# Mutating an antibody against a staphylococcal RpiR regulator

The target is an RpiR-family transcriptional regulator from Staphylococcus, possibly a single domain.

Target sequence: MVLDHLINENFEQLTENDLHIMSIIHQHIDEMTSMKIHDLSLLTHTSISTIHRLVKKLGFEGYSDFKFLFKNGKS

Starting antibody Fv, each chain numbered sequentially: VH: EVQLVESGGGLVQPGRSLTLSCGASGFTFSLGLMHWVRQAPGKGLEWVSGIYGGFSVTGYADSVKGRFIISRDNAKNSLYLHMRSLTAEDTALYYCAKMSIRAEGNAKYFDYWGQGTLVTVSS VL: QSVLTQPPSVSAAPGQKVAISCSGSTSNIGRYAVSWYQQFPGTAPKLLLYDDRPGSSGIPDRFSGSKSGTSATLGITGLQTGDEAVYFCSTYGGGVMSMLFGGGTKLTVL

Modelled complex:
Amino acid sequence: MVLDHLINENFEQLTENDLHIMSIIHQHIDEMTSMKIHDLSLLTHTSISTIHRLVKKLGFEGYSDFKFLFKNGKS
Amino acid sequence: EVQLVESGGGLVQPGRSLTLSCGASGFTFSLGLMHWVRQAPGKGLEWVSGIYGGFSVTGYADSVKGRFIISRDNAKNSLYLHMRSLTAEDTALYYCAKMSIRAEGNAKYFDYWGQGTLVTVSS
Amino acid sequence: QSVLTQPPSVSAAPGQKVAISCSGSTSNIGRYAVSWYQQFPGTAPKLLLYDDRPGSSGIPDRFSGSKSGTSATLGITGLQTGDEAVYFCSTYGGGVMSMLFGGGTKLTVL
Repeated sequence: MVLDHLINENFEQLTENDLHIMSIIHQHIDEMTSMKIHDLSLLTHTSISTIHRLVKKLGFEGYSDFKFLFKNGKS
Repeated sequence: EVQLVESGGGLVQPGRSLTLSCGASGFTFSLGLMHWVRQAPGKGLEWVSGIYGGFSVTGYADSVKGRFIISRDNAKNSLYLHMRSLTAEDTALYYCAKMSIRAEGNAKYFDYWGQGTLVTVSS
Repeated sequence: QSVLTQPPSVSAAPGQKVAISCSGSTSNIGRYAVSWYQQFPGTAPKLLLYDDRPGSSGIPDRFSGSKSGTSATLGITGLQTGDEAVYFCSTYGGGVMSMLFGGGTKLTVL
């Protein structure tokens, strides 16, 4: 699964809060293609800037780039 | 309060299998970073395996890779260690431990431990 | 066997102080915070410190942690007979969830 791979490759720099966000994304993976960053911010109870920072840690240029992973399905 | 209670230890013959369990309470188990750490009699601590409860992300010590499988059941708040092909070198007290991660210092540490369950591998 | 090296034992009289060392490398202690665990005979390890912070509010101020380069030090002042235990250092081992432990240091309070 792509999310497992991202966690494995970046585990050194992920915080407990980052892992919490990743788990919520996993629970809502079927909705991610249409998930706006504001909606994810509300769902995770985290700031938009926190989500941007996580996405950058994972190696993406931004949230839109990150969302592209979910375009054709589940990971 | 976080509580971890291990069970399933016992005397087994070399080459046999055994499954350990850890019942957890006092935190959201499905988000837990859970580990097995063992201690041979009179020896130090050795990390064995870890699992992140939100995913199928697992890690294993080289000494057990391919023989041990860590798993969890979130509905039962339970962590498992399935041990196969046991040898005398696996004789130890097996602890269930919960990891915390902090951004400052990139600190990773075990803030809660169970009391352990003893596995003795002997003819 | 341990990637992290600790002296096997240290001792001092009540009221004195000791330092317990933990030596590693640039790939572990040189990069990551060190945690310390206290283990009394017949009991589970207990988190004492992570980095330079107490593991819980019940940990007395006389326990302190520091590190320099690839070595970490647990300092204990005002030694009490109740401090007799084995002390383990630990740090992140790289990879996914891997953790390293020192071999343990037995503290004797004479």

All structures and outcomes here are computed predictions, not measurements.

## The heavy loops and light CDR3

What happens if the starting antibody, our template, receives heavy Y52R + V57I + I101T? Heavy Y52 packs against and hydrogen-bonds to target L19, V57 touches target D4 and I7, and I101 meets target F11, T15 and E16. Predicted binding is greatly reduced. No reliable pose emerges, though replacing two greasy side chains with polar ones may cost packing.

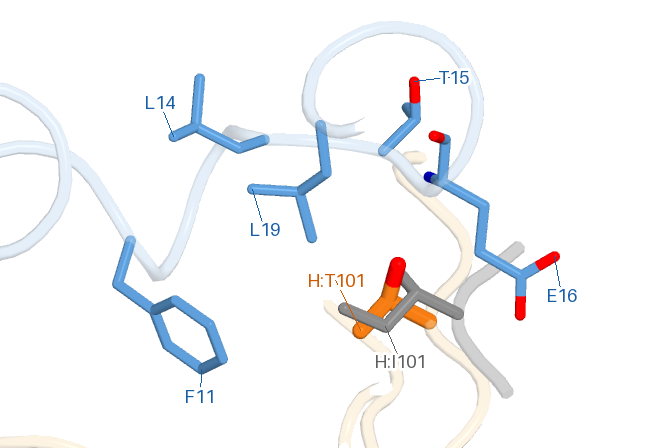
Heavy I101T near target F11, T15 and E16, with the old side chain gray, the new orange and the target blue. The close-ups each come from a single predicted structure, whose polar contacts are dashed; the description keeps to bonds found in a majority of the models.

How about heavy V57E + light G95N? The valine rests on target D4 and I7, while the glycine grazes target F11. This mutant ranks far worse. Its placement is uncertain, but glutamate could repel target D4.

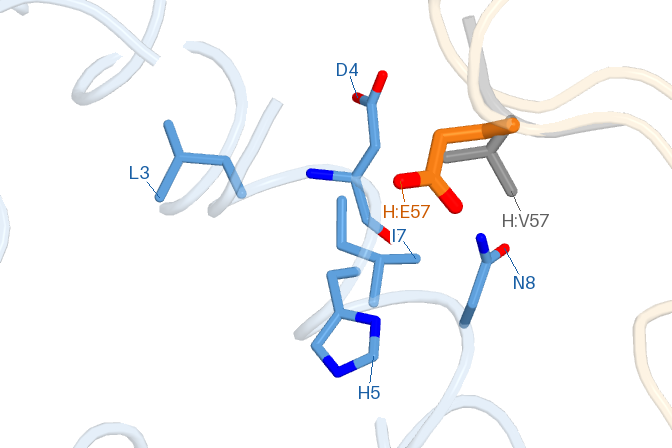
Heavy V57E near target D4 and I7, overlaid on the template pose.

Is there room for heavy F55Y + K108W + light V96R? Heavy F55 nestles among target M1, L3, D4, I7, M22, S23 and H26. Heavy K108 touches target F11 and bonds to the E12 backbone, and light V96 meets target N8. The modelled interaction gets much weaker. With no dependable structure, crowding is only a guess.

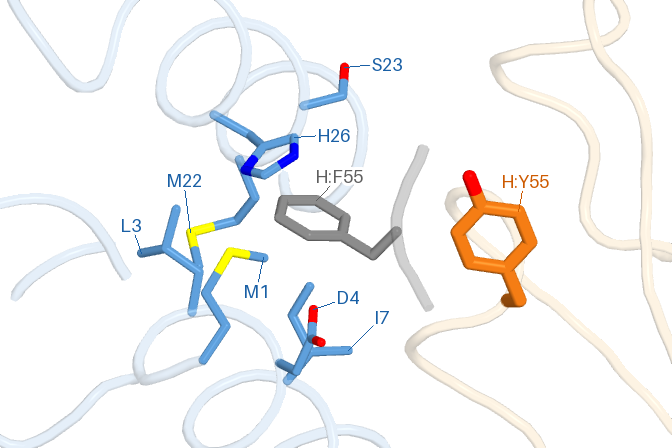
Heavy F55Y among target L3, I7, M22 and H26, overlaid on the template pose.

Can an aromatic ring move along the loop, as in heavy F55N + V57Y + N106Y? Heavy F55 and V57 share target D4 and I7, and heavy N106 hydrogen-bonds to the target E12 backbone. The mutant underperforms in silico. Its pose is unresolved, but small, polar asparagine probably cannot replace phenylalanine's packing.

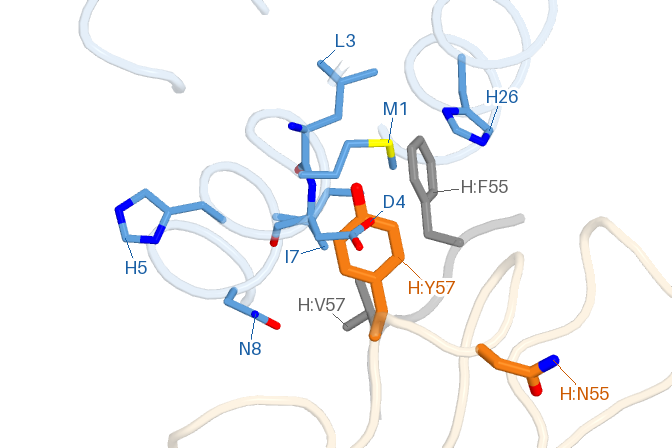
Heavy F55N + V57Y near target L3, D4 and I7, overlaid on the template pose.

## Around target F11 and E12

What follows from heavy L33D + light Y92L? Both original residues lie against target F11, with the leucine also reaching target L19 and the tyrosine target E12. We expect a much weaker binder. The model cannot place it reliably, and burying aspartate against hydrophobic residues is a plausible cost.

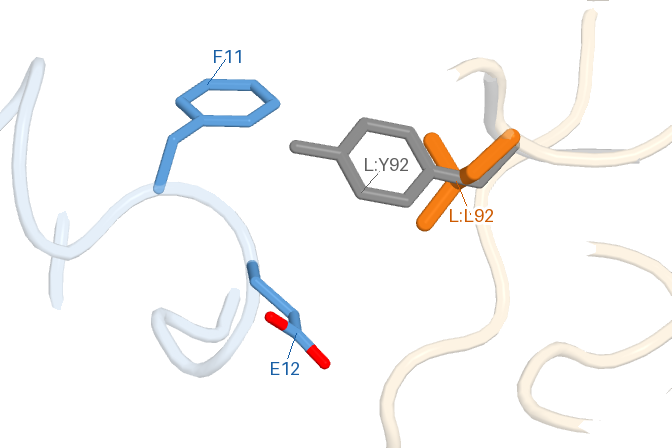
Light Y92L beside target F11 and E12, overlaid on the template pose.

Does heavy F55Y + light G95E behave differently? The phenylalanine sits against target I7 and M22, and the glycine skims target F11. It ranks far worse, with no settled pose. Tyrosine's hydroxyl may suit that largely nonpolar site poorly.

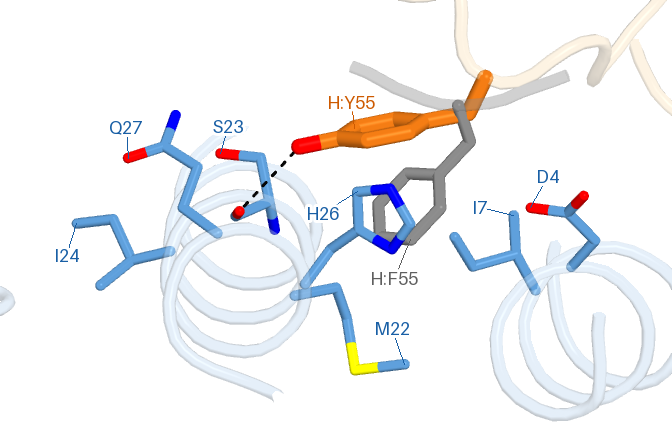
Heavy F55Y near target I7, M22, S23 and H26.

What about heavy K108Y + light R31Y + Y32M? All three original residues engage target E12: heavy K108 through its backbone, light R31 by a salt bridge, and light Y32 by hydrogen bonding and packing. Predicted binding drops sharply. No trustworthy contacts emerge, but losing two positive charges around a glutamate probably hurts.

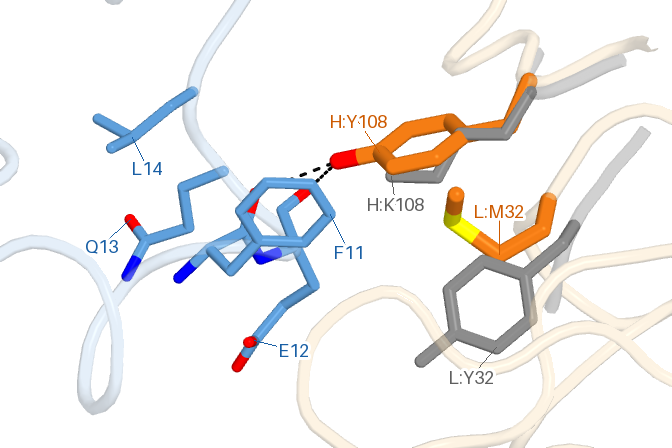
Heavy K108Y + light Y32M near target F11, E12 and Q13.

## The edges of the contact surface

Can light contacts take larger rings, as in heavy S56Y + K98Y? The serine only brushes target D4, and the lysine target E16. The mutant underperforms badly in silico. Without a credible pose, we can only suspect insufficient room.

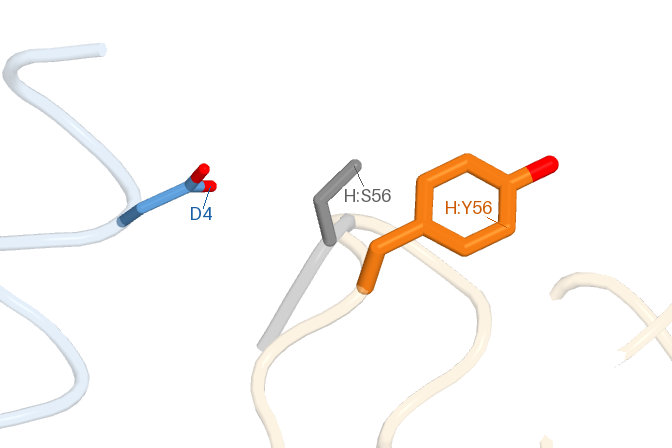
Heavy S56Y beside target D4.

What does heavy R102K + light R31Y do? These arginines form salt bridges with target E16 and E12, respectively. The modelled interaction gets weaker, and the pose is uncertain. Lysine keeps its charge while tyrosine does not, so the light mutation is the likelier culprit.

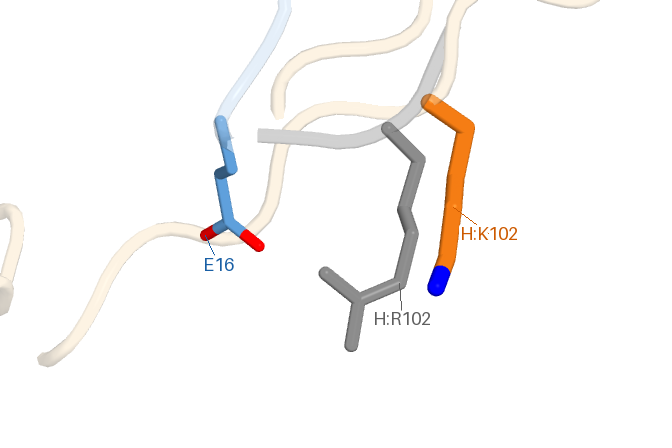
Heavy R102K beside target E16.

And heavy F55Y + M99F? The phenylalanine contacts target L3, I7 and M22, among others, while the methionine grazes target E16. Predicted binding is greatly reduced, with no convincing pose. F55Y recurs in low-ranking mutants, which casts suspicion on it, although it never appears alone.

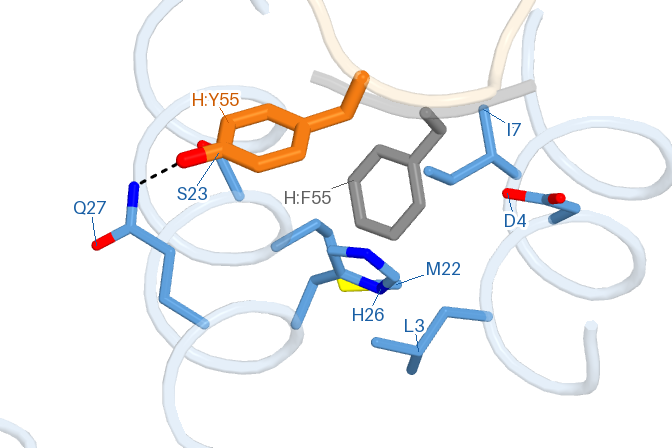
Heavy F55Y among target L3, I7, M22 and H26.

Where does heavy L31Y + light Y92R + V96I lead? Heavy L31 skims target H20 and S23, light Y92 covers target F11 and E12, and light V96 touches target N8. It ranks far worse. The geometry is unresolved, but arginine may be a poor substitute for a ring against target F11.

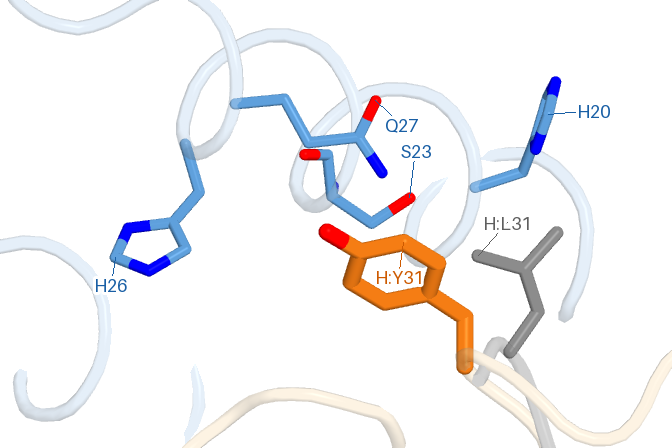
Heavy L31Y near target H20 and S23, overlaid on the template pose.

Would heavy S56Y + V57Y + light Y92R fit? The two heavy residues adjoin target D4, V57 also touches target I7, and light Y92 lies on target F11 and E12. A much weaker binder is expected. No firm pose appears, and neighboring tyrosines might crowd the target helix.

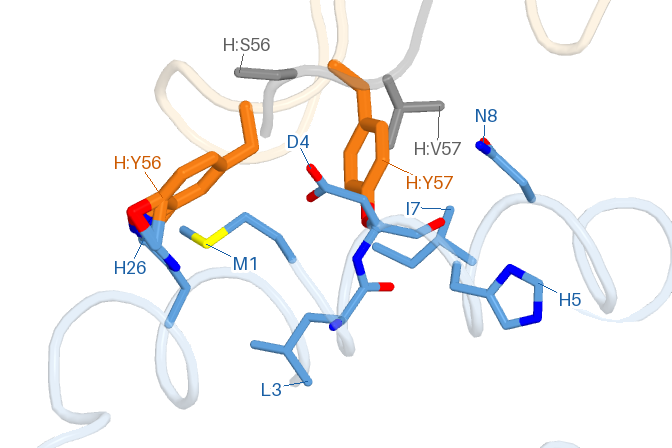
Heavy S56Y + V57Y near target D4, I7 and N8.

## Heavy CDR3 and CDR2

What if heavy R102P alone removes the salt bridge to target E16? Predicted binding is improved, and this mutant becomes the template. Proline just brushes target T15, while heavy I101 gains a backbone-to-backbone hydrogen bond with target E16. Proline restricts backbone motion, so it may hold the loop in a shape worth more than the charge pair.

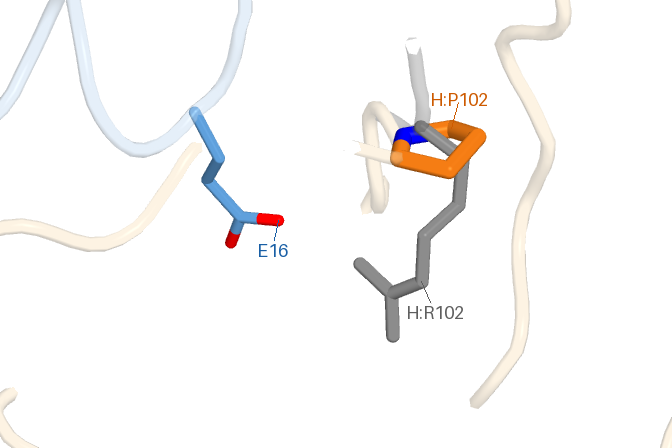
Heavy R102P near target E16.

How does this template respond to heavy G54M + V57I + K98E? Heavy G54 has no steady contact, V57 touches target D4 and I7, and K98 now forms a salt bridge with target E16. The modelled interaction gets much weaker. Methionine reaches target S23 and isoleucine adds target N8, but heavy I101 loses target F11. The new glutamate also sits close to target E16, and repulsion probably outweighs the added packing.

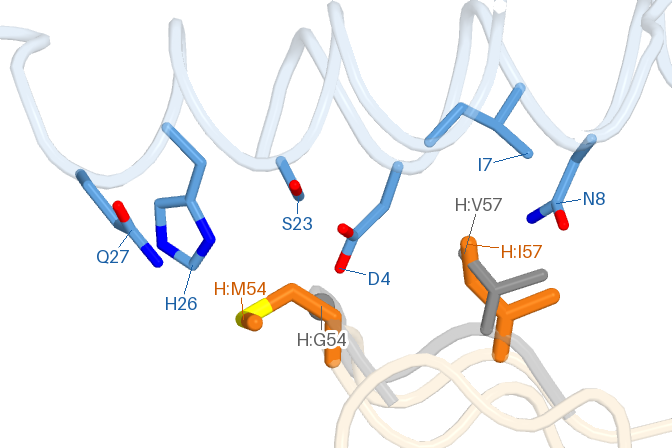
Heavy G54M + V57I near target D4, I7, N8 and S23.

What of heavy G54Q + light Y92L, changing a glycine without steady contacts and a tyrosine against target F11 and E12? It ranks far worse. Glutamine hydrogen-bonds to target S23, and heavy Y52, M99 and K108 gain contacts. However, leucine retains only target E12, heavy L33 loses target L19, and heavy I101 loses target F11 and its backbone pairing with E16. The missing ring may matter, or the loop may need glycine's flexibility.

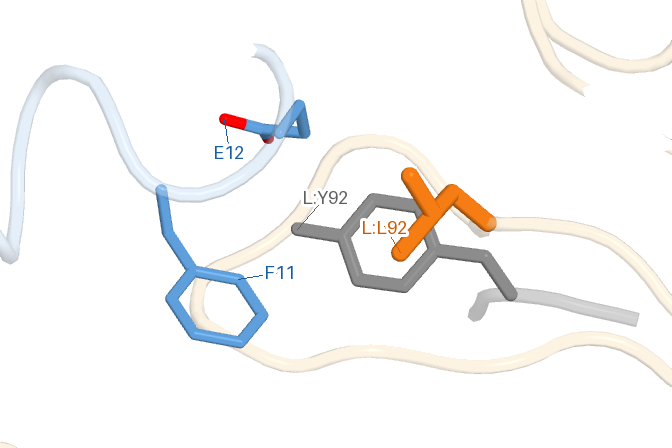
Light Y92L beside target F11 and E12.

What comes of heavy S56D + G105S + N106P? In this template the serine grazes target D4, and the other two make no steady contact. The mutant strongly outperforms in silico and becomes the template.

Proline packs against target Q13, the new serine brushes target T15, and aspartate's backbone hydrogen-bonds to target D4 despite their like charges. Backbone pairing with target E16 shifts from heavy I101 to P102. Heavy Y52 gains target I7 and heavy M99 gains target F11, while target L19 loses heavy L33 and its hydrogen bond with Y52. A second proline may further shape CDR3, but no mutation can be credited individually.

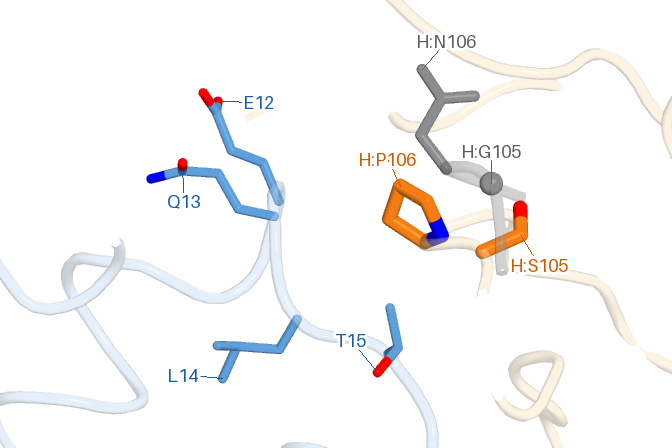
Heavy G105S + N106P near target Q13 and T15, with the old binder overlaid on the new pose.

How does heavy Y52L + light G95E fare? The tyrosine now lies against target I7 and L19, and the glycine has no steady contact. Predicted binding is improved, so both are kept. Leucine touches only target I7, and glutamate makes no lasting contact. Light V96 gains target F11, while heavy M99 loses it and heavy F55 loses target D4. These contacts do not clearly explain the gain, but light G95E, seen earlier alongside heavy F55Y, is tolerated here.

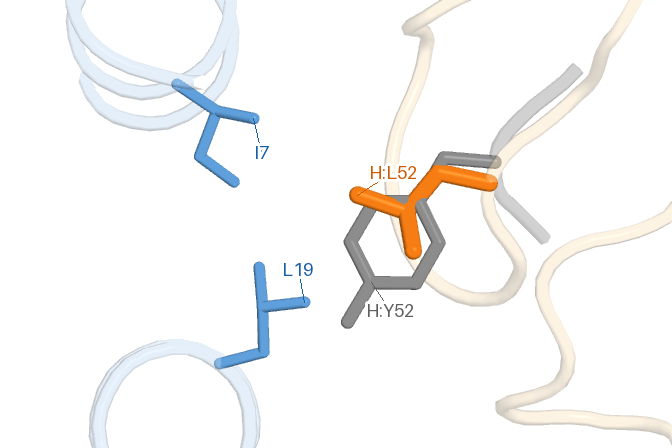
Heavy Y52L beside target I7 and L19.

## The whole interface

The best design carries heavy Y52L + S56D + R102P + G105S + N106P + light G95E. It ranks far better than the starting antibody, with a confidently predicted interface.

Its sequence: VH: EVQLVESGGGLVQPGRSLTLSCGASGFTFSLGLMHWVRQAPGKGLEWVSGILGGFDVTGYADSVKGRFIISRDNAKNSLYLHMRSLTAEDTALYYCAKMSIPAESPAKYFDYWGQGTLVTVSS VL: QSVLTQPPSVSAAPGQKVAISCSGSTSNIGRYAVSWYQQFPGTAPKLLLYDDRPGSSGIPDRFSGSKSGTSATLGITGLQTGDEAVYFCSTYGGEVMSMLFGGGTKLTVL

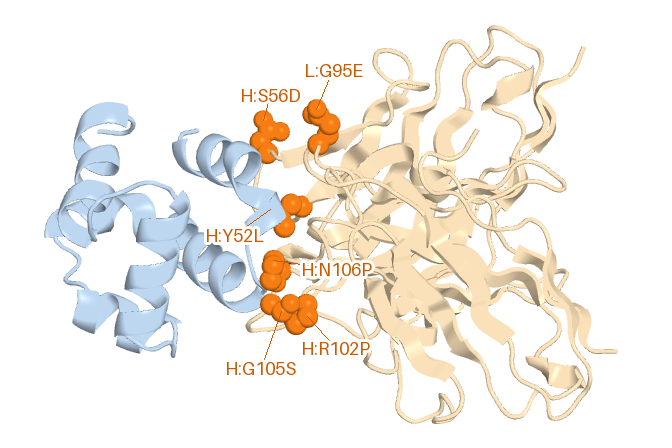
The final complex, with the target pale blue, the binder pale orange and mutated side chains as orange spheres.

What does this target want? The predictions favor hydrophobic packing at two sites. Heavy F55 sits among target L3, I7, M22, S23 and H26, with heavy L52 and V57 also covering I7. Target F11 is surrounded by heavy L33 and K108 and light Y92, V96 and M97. Beside it, target E12 takes a positive charge from light R31 and hydrogen bonds from light Y32 and heavy K108.

Along target Q13 to N17, the predictions favor a proline-containing heavy CDR3, with P106 packing and the backbones of P102 and A103 making hydrogen bonds. They disfavor replacing heavy F55 or light Y92, enlarging heavy G54 or V57, removing the partners of target E12, and placing an acid at heavy 98. These cautions all come from combined mutations, so each position's individual cost remains uncertain.